# Side-chain replacements in a minibinder against HosA

The target is the bacterial transcriptional regulator HosA.

Target sequence: MSTTSVRSDSFEASAAAKIAETHPDADLMALRASFNLVRLSTLHMHRLESQVHRDAGWSMAGFRVMFCVWVAGELEPREIARFSGLSRAAVSSVLNTLERDGLVERHRESVDRRLVTVRLTAQGESRLAAAYGKENAVERAFFAPLGESELDTFVVLLRRLLRQRAD

Starting binder sequence: SRYPKASPEDARKALEKIVEEGTNNDFEFAILYYVKRGVSAKEVLEFAKEAGFSPEEVEAGKEALQEFGYLPN

A model of the two together, with the target as the first chain:
């Protein structure tokens, strides 16, 4: 079972060694953190999509849109893009799919017809609530290798980094 | 319209919690949330200053509210 393999070269260790040769003043700990953050995020999102959201009948992007709208009550499409992190084009495409499936509805305001707001339908709210129970179970399992104190620290560190603006 | 009104005090308490524990996304979402519920844009930005958000963070919040039409440019 040992992971001290004859592979003298985990990918991370090999990358660090090559970078140290060509960029001797590189911050190798920042490199390690960045590399593993990307891999962790990819693994986590893939697991949620495959174990929760695909069975729920929507993409991960669809979930992100529905969740933002659910929390806010209703939002304009440009606000959805801001808070979901999706492009305006992706939000439009996702909304078309969700509306076709009866999970969201769009309203054009009678006074300002350029103003379109989006809210969840009753079915959308019900289906999102059902999916969240399963999502939380997957999340709990994903972070289970961390002790309670370690998970608390992890959340604090994530929030500290996320205090920065996206651009 | 569809939103029940929120009090300015609710917005102040939320921003005080967010400055301690929140992310930038939490801040921007909260100012939009309360403005949609009838708290003025000026009040929400003032509460953010009083809660201890940096001038840069308050300016970003102002810019978001301008983009969404709650403050003039």

All structures and effects described here are predictions from a structural model, plausible but untested by experiment.

## Design 1: L32F and A60G

Binder Leu32, in helix 2, rests against target Glu79 and Phe83, while Ala60, in helix 4, meets target Arg165. The pair is expected to help, and this design becomes the parent sequence. Phe32 keeps only Phe83, Gly60 hardly reaches Arg165, and binder Tyr70 gains a hydrogen bond to Glu79. Aromatic packing or the new bond may contribute, but neither replacement can be credited alone.

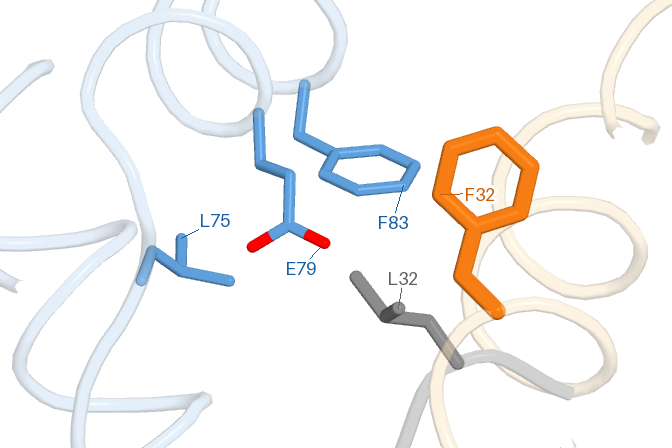
L32F near target Leu75, Glu79 and Phe83, with the old side chain gray, the new one orange and target residues blue. Only one of the repeated predictions is pictured each time, with dashes for its possible hydrogen bonds; the description keeps to bonds found in a majority of the models.

## Design 2: F29K and K36R

In helix 2, binder Phe29 lies on target Ala72 and Phe83, and Lys36 forms a salt bridge with target Glu79. The calculation strongly disfavors the change. The binder can no longer be placed reliably, so its contacts are unknown. Putting a charged lysine on a nonpolar patch is a plausible cause.

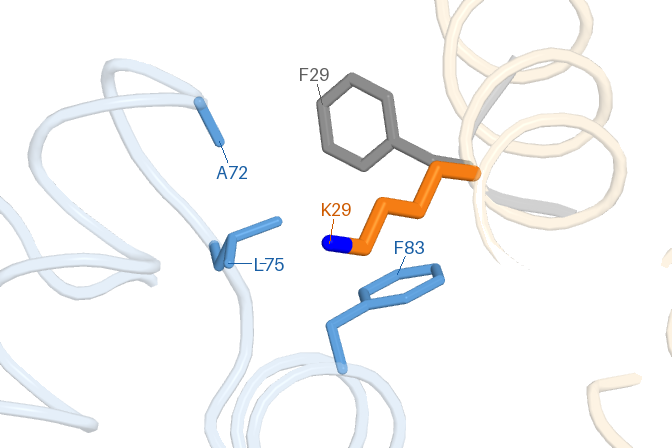
F29K laid onto the parent's pose, with target Ala72, Leu75 and Phe83.

## Design 3: N25S and F68L

Binder Asn25, in helix 2, touches target Phe83, and Phe68, in helix 4, lies against target Arg78, Glu79 and Arg82. Predicted affinity is about unchanged, and the parent sequence stays. Ser25 makes no lasting contact, while Leu68 keeps the backbone hydrogen bond to Arg78 and reaches Glu79, Arg82 and Phe83. An aromatic ring seems dispensable here.

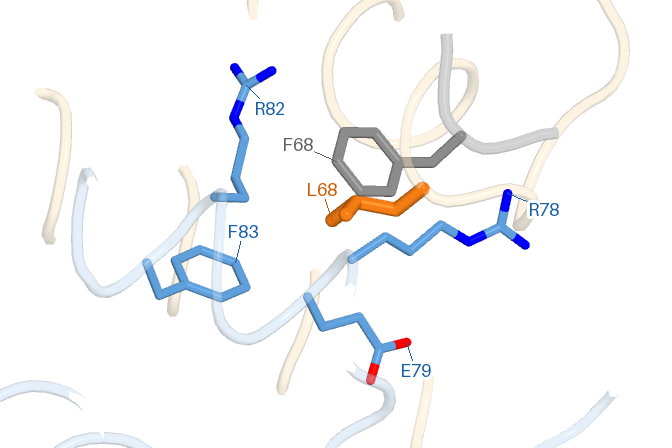
F68L with target Arg78, Glu79, Arg82 and Phe83.

## Design 4: N24D and E28F

Binder Asn24, in helix 2, shares a backbone hydrogen bond with target Leu162 and lies along Arg163, Gln164 and Arg165. Binder Glu28 pairs with target Arg82. This design comes out far behind in the prediction. Asp24 keeps the bond but packs only against Arg165. Phe28 touches Arg82 without balancing its charge, and binder Glu67 also loses its salt bridge to that arginine, probably a costly combination.

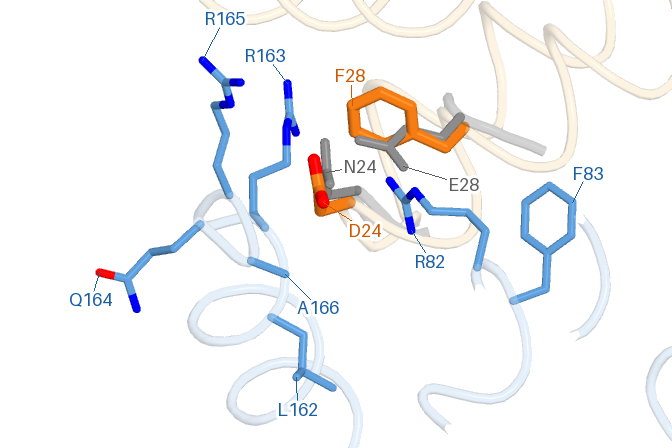
N24D and E28F with target Arg82, Phe83 and Leu162 through Ala166.

## Design 5: Y3L and Y33F

Binder Tyr3, in the N-terminal loop, touches and hydrogen-bonds to target Glu74, whereas Tyr33, in helix 2, has no stable contact. The result is expected to be a stronger binder and becomes the parent sequence. Leu3 lies on target Gly73 and Glu74, and Phe33 grazes target Val71 and Ala72. Binder Phe29 regains Val71, while binder Ser1 and Arg37 hydrogen-bond to Glu74 and the Ala72 backbone, respectively. Less polar side chains may let this edge settle closer.

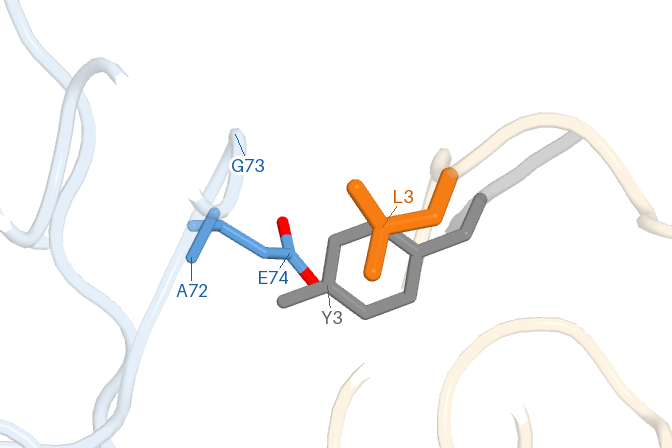
Y3L with target Ala72, Gly73 and Glu74, the old binder laid onto the new pose.

## Design 6: N24D and E57L

Binder Asn24 bonds to the backbone of target Leu162 and touches Arg163 and Arg165. Binder Glu57, in helix 4, forms a salt bridge with Arg163. These replacements are expected to reduce affinity sharply. Asp24 retains only Arg163, and Leu57 has no steady partner. Losing the charge pair probably contributes.

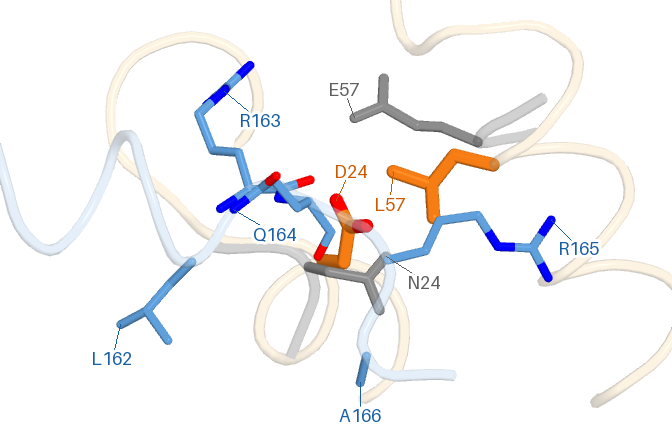
N24D and E57L beside target Leu162 through Ala166.

## Design 7: L3S and F29M

Binder Leu3 touches target Gly73 and Glu74, and Phe29 covers target Val71, Ala72 and Phe83. A much weaker binder is expected. Ser3 hydrogen-bonds to Glu74 in place of binder Ser1, and Met29 reaches only Phe83. Together with design 2, this suggests that the patch suits a broad nonpolar ring, although neither design isolates position 29.

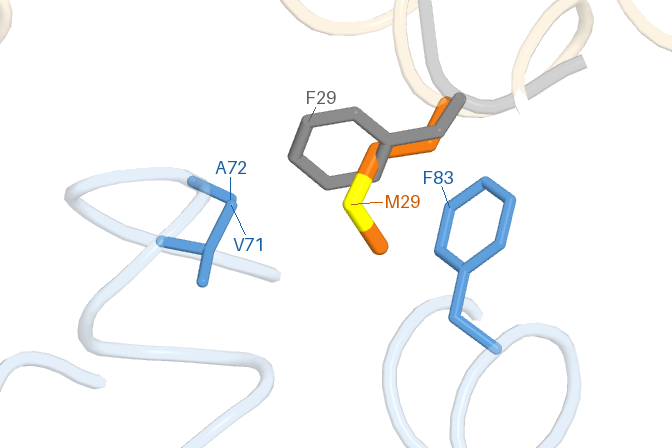
F29M with target Val71, Ala72 and Phe83.

## Design 8: T23V and E28S

Thr23, in a binder loop, sits against target Arg159 and Leu162, and binder Glu28 pairs with target Arg82. The change is expected to hurt considerably. Val23 loses Leu162, and binder Val19 and Asn24 lose their backbone hydrogen bonds to the target. Ser28 hydrogen-bonds to Arg82, probably a poor substitute for a salt bridge.

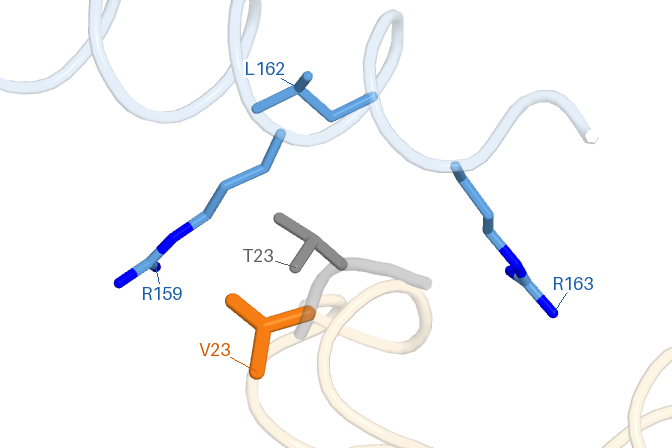
T23V with target Arg159, Leu162 and Arg163.

## Design 9: F32G and R37A

In helix 2, binder Phe32 leans on target Phe83, and Arg37 hydrogen-bonds to the backbone of target Ala72. The prediction puts this design far behind the parent sequence. No dependable pose emerges. Stripping both side chains presumably removes their contacts, and glycine may also destabilize the helix.

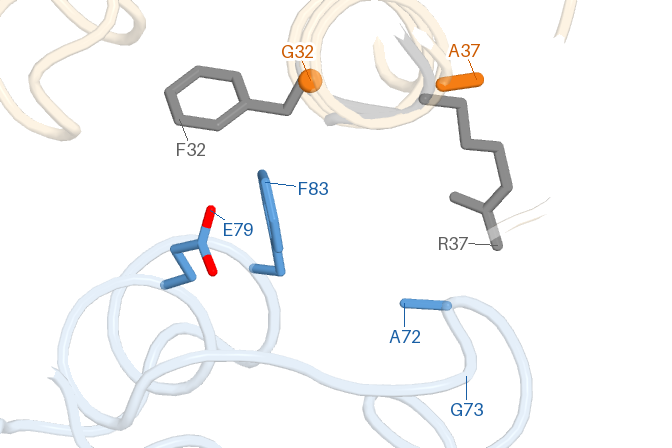
F32G and R37A with target Ala72, Gly73, Glu79 and Phe83.

## Design 10: V19E and T23V

The backbone of binder Val19, in helix 1, hydrogen-bonds to target Arg163, while Thr23 touches target Arg159 and Leu162. The pair is disfavored by the calculation. Glu19 adds a salt bridge to Arg163 and Val23 keeps both neighbors, so the contacts do not explain the result.

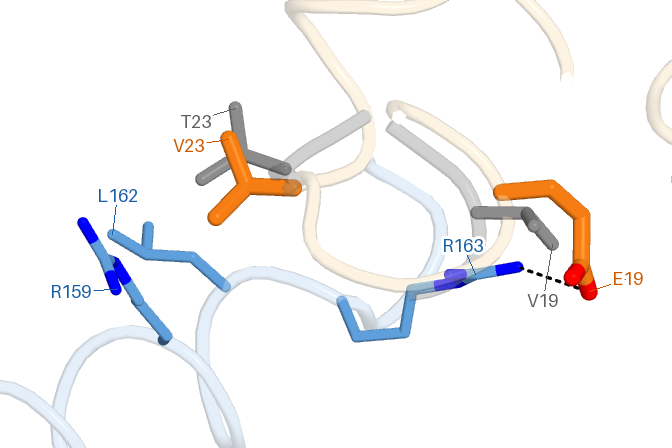
T23V and V19E with target Arg159, Leu162 and Arg163.

## Design 11: L3F and Y70H

Binder Leu3 rests on target Gly73 and Glu74, and Tyr70, in the binder's last loop, hydrogen-bonds to target Glu79. Affinity is expected to fall steeply. Phe3 keeps the same neighbors, but binder Ser1 loses its bond to Glu74, and His70 scarcely reaches Glu79. The shorter histidine may be unable to stand in for the tyrosine hydroxyl.

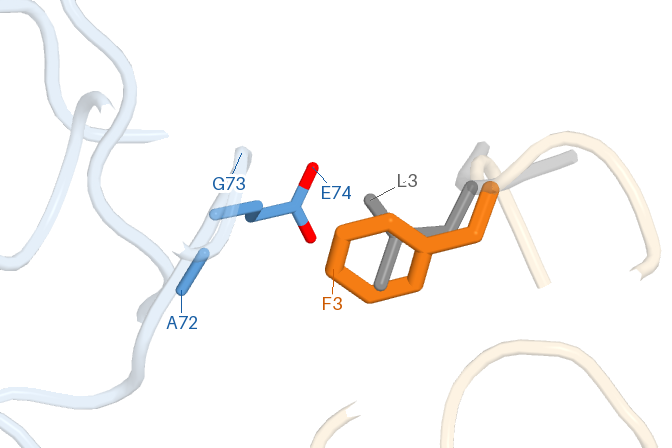
L3F with target Ala72, Gly73 and Glu74.

## Design 12: I18K and N24L

Binder Ile18, in helix 1, only brushes target Arg163, while Asn24 engages target Leu162, Arg163 and Arg165. The calculation heavily disfavors this design. The binder adopts a different pose, in which neither new residue holds a contact. A lysine near this arginine-rich stretch could be repelled, though its effect cannot be separated from that of Leu24.

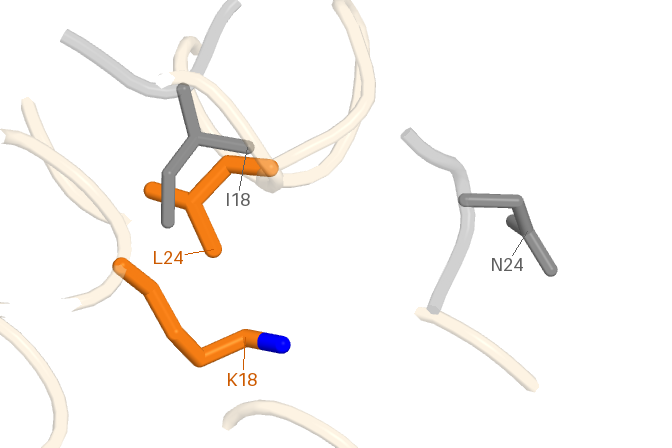
N24L and I18K, with the old binder laid onto the new pose and no target residue close enough to draw.

## Design 13: F32L and A64M

Binder Phe32 contacts target Phe83, and Ala64, in helix 4, just reaches target Arg82. These replacements are expected to enhance affinity and are carried into the parent sequence. The restored Leu32 touches target Glu79 and Phe83, Met64 extends over Arg82 and Phe83, and binder Glu28 also meets Phe83. Methionine likely fills space that alanine leaves empty, and position 32 appears not to need a ring.

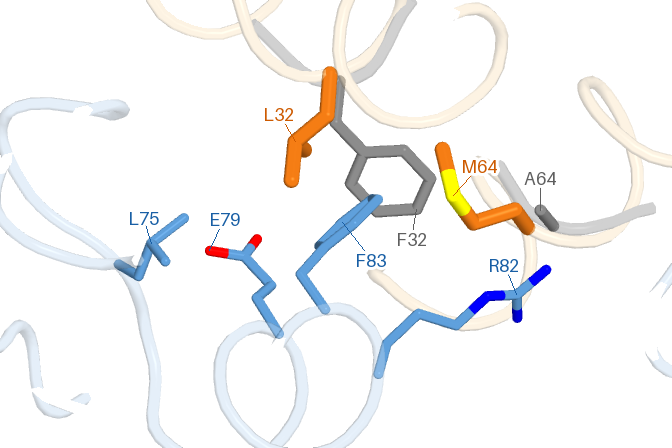
F32L and A64M with target Leu75, Glu79, Arg82 and Phe83.

## Design 14: N24W and L32Y

Binder Asn24 runs along target Leu162 through Arg165, and Leu32 touches target Glu79 and Phe83. This is expected to be a weaker binder. Trp24 keeps the backbone bond but trades target Arg163 for Ala166. Tyr32 reaches target Leu75 and hydrogen-bonds to Glu79, while binder Lys36 loses both partners. The tyrosine may be displacing a more useful salt bridge.

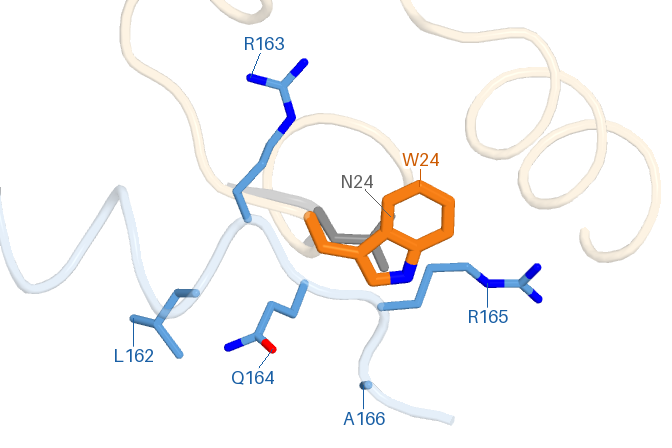
N24W beside target Leu162 through Ala166.

## Design 15: T23Q and N25I

Binder Thr23 meets target Arg159 and Leu162, and Asn25 meets target Phe83. The design comes out behind in the prediction. Gln23 keeps only Arg159, Ile25 contacts Leu162 instead of Phe83, and binder Val19 and Asn24 lose their backbone bonds to the target. Threonine, both small and polar, may fit this loop better than glutamine or valine.

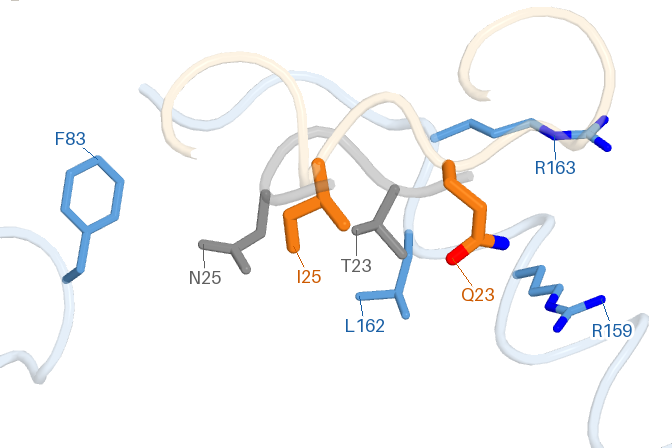
T23Q and N25I with target Phe83, Arg159, Leu162 and Arg163.

## Design 16: N24Y and E28D

Binder Asn24 engages target Leu162 through Arg165, while Glu28 pairs with target Arg82 and touches Phe83. The prediction is roughly a tie, so the parent sequence is kept. Tyr24 touches only Arg163, and the backbone bonds from binder positions 19 and 24 disappear. Asp28 forms salt bridges with both Arg82 and Arg165. The extra pairing may compensate, or those backbone bonds may matter little.

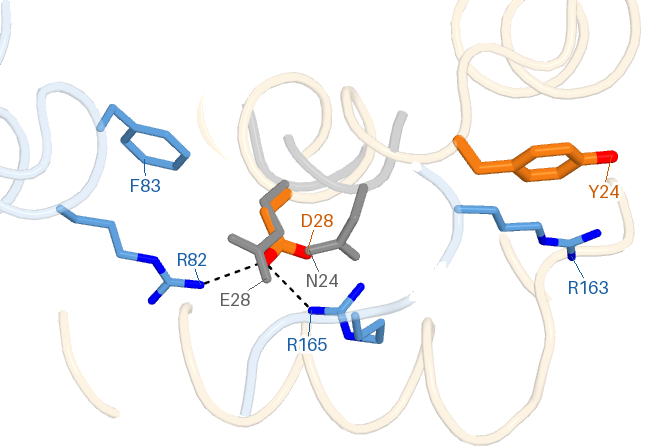
N24Y and E28D with target Arg82, Phe83, Arg163 and Arg165, the old binder laid onto the new pose.

## Design 17: L3F and E28S

Binder Leu3 lies on target Gly73 and Glu74, and Glu28 engages target Arg82 and Phe83. The combination is expected to hurt greatly. Phe3 keeps its neighbors, and binder Arg2 gains a salt bridge to Glu74. Ser28 still touches Phe83 and hydrogen-bonds to Arg82, but that arginine loses its salt bridges to binder positions 28 and 67. As in design 4, this is a likely cost, though Phe3 may share the blame.

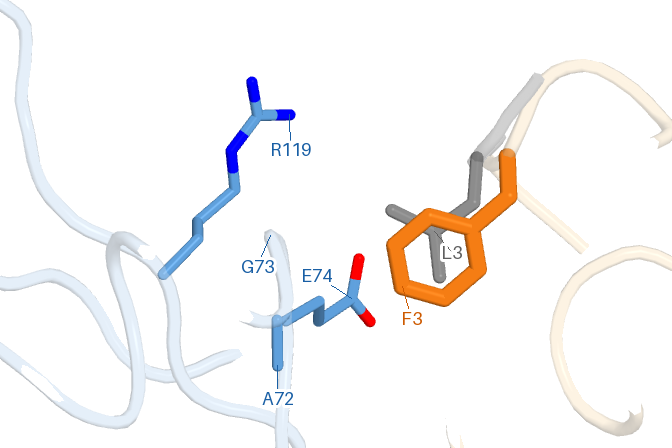
L3F with target Ala72, Gly73, Glu74 and Arg119.

## The final sequence and what HosA favors

Design 13 is the best overall, far ahead of the start in the prediction and with a confidently modelled interface. It carries Y3L, Y33F, A60G and A64M, with position 32 back to leucine.

Final sequence: SRLPKASPEDARKALEKIVEEGTNNDFEFAILFYVKRGVSAKEVLEFAKEAGFSPEEVEGGKEMLQEFGYLPN

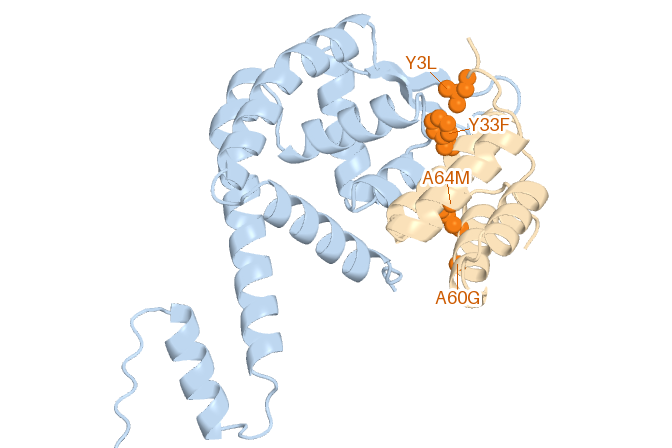
The final complex, with the target pale blue, the binder pale orange and side chains that differ from the start as orange spheres.

The predictions favor nonpolar cover over target Val71, Ala72 and Phe83, supplied by binder Phe29, Leu32 and Met64, with leucine at position 3, phenylalanine at 33 and either at 68. Around this patch they favor complementary charges: acids at binder positions 28 and 67 for target Arg82, Glu57 for target Arg163, and Lys36 for target Glu79. Binder Arg37 and Tyr70 add hydrogen bonds, while the small polar Thr23 and Asn24 fit the target's C-terminal stretch.

Because every design changes two residues, individual preferences remain inferences. The calculation disfavors designs that remove the acid at binder position 28 or 57, replace Phe29 or Thr23, strip the side chains at 32 and 37, or put serine or phenylalanine at position 3. Added bulk seems useful where it fills a gap, as at position 64, and risky where it may displace a salt bridge.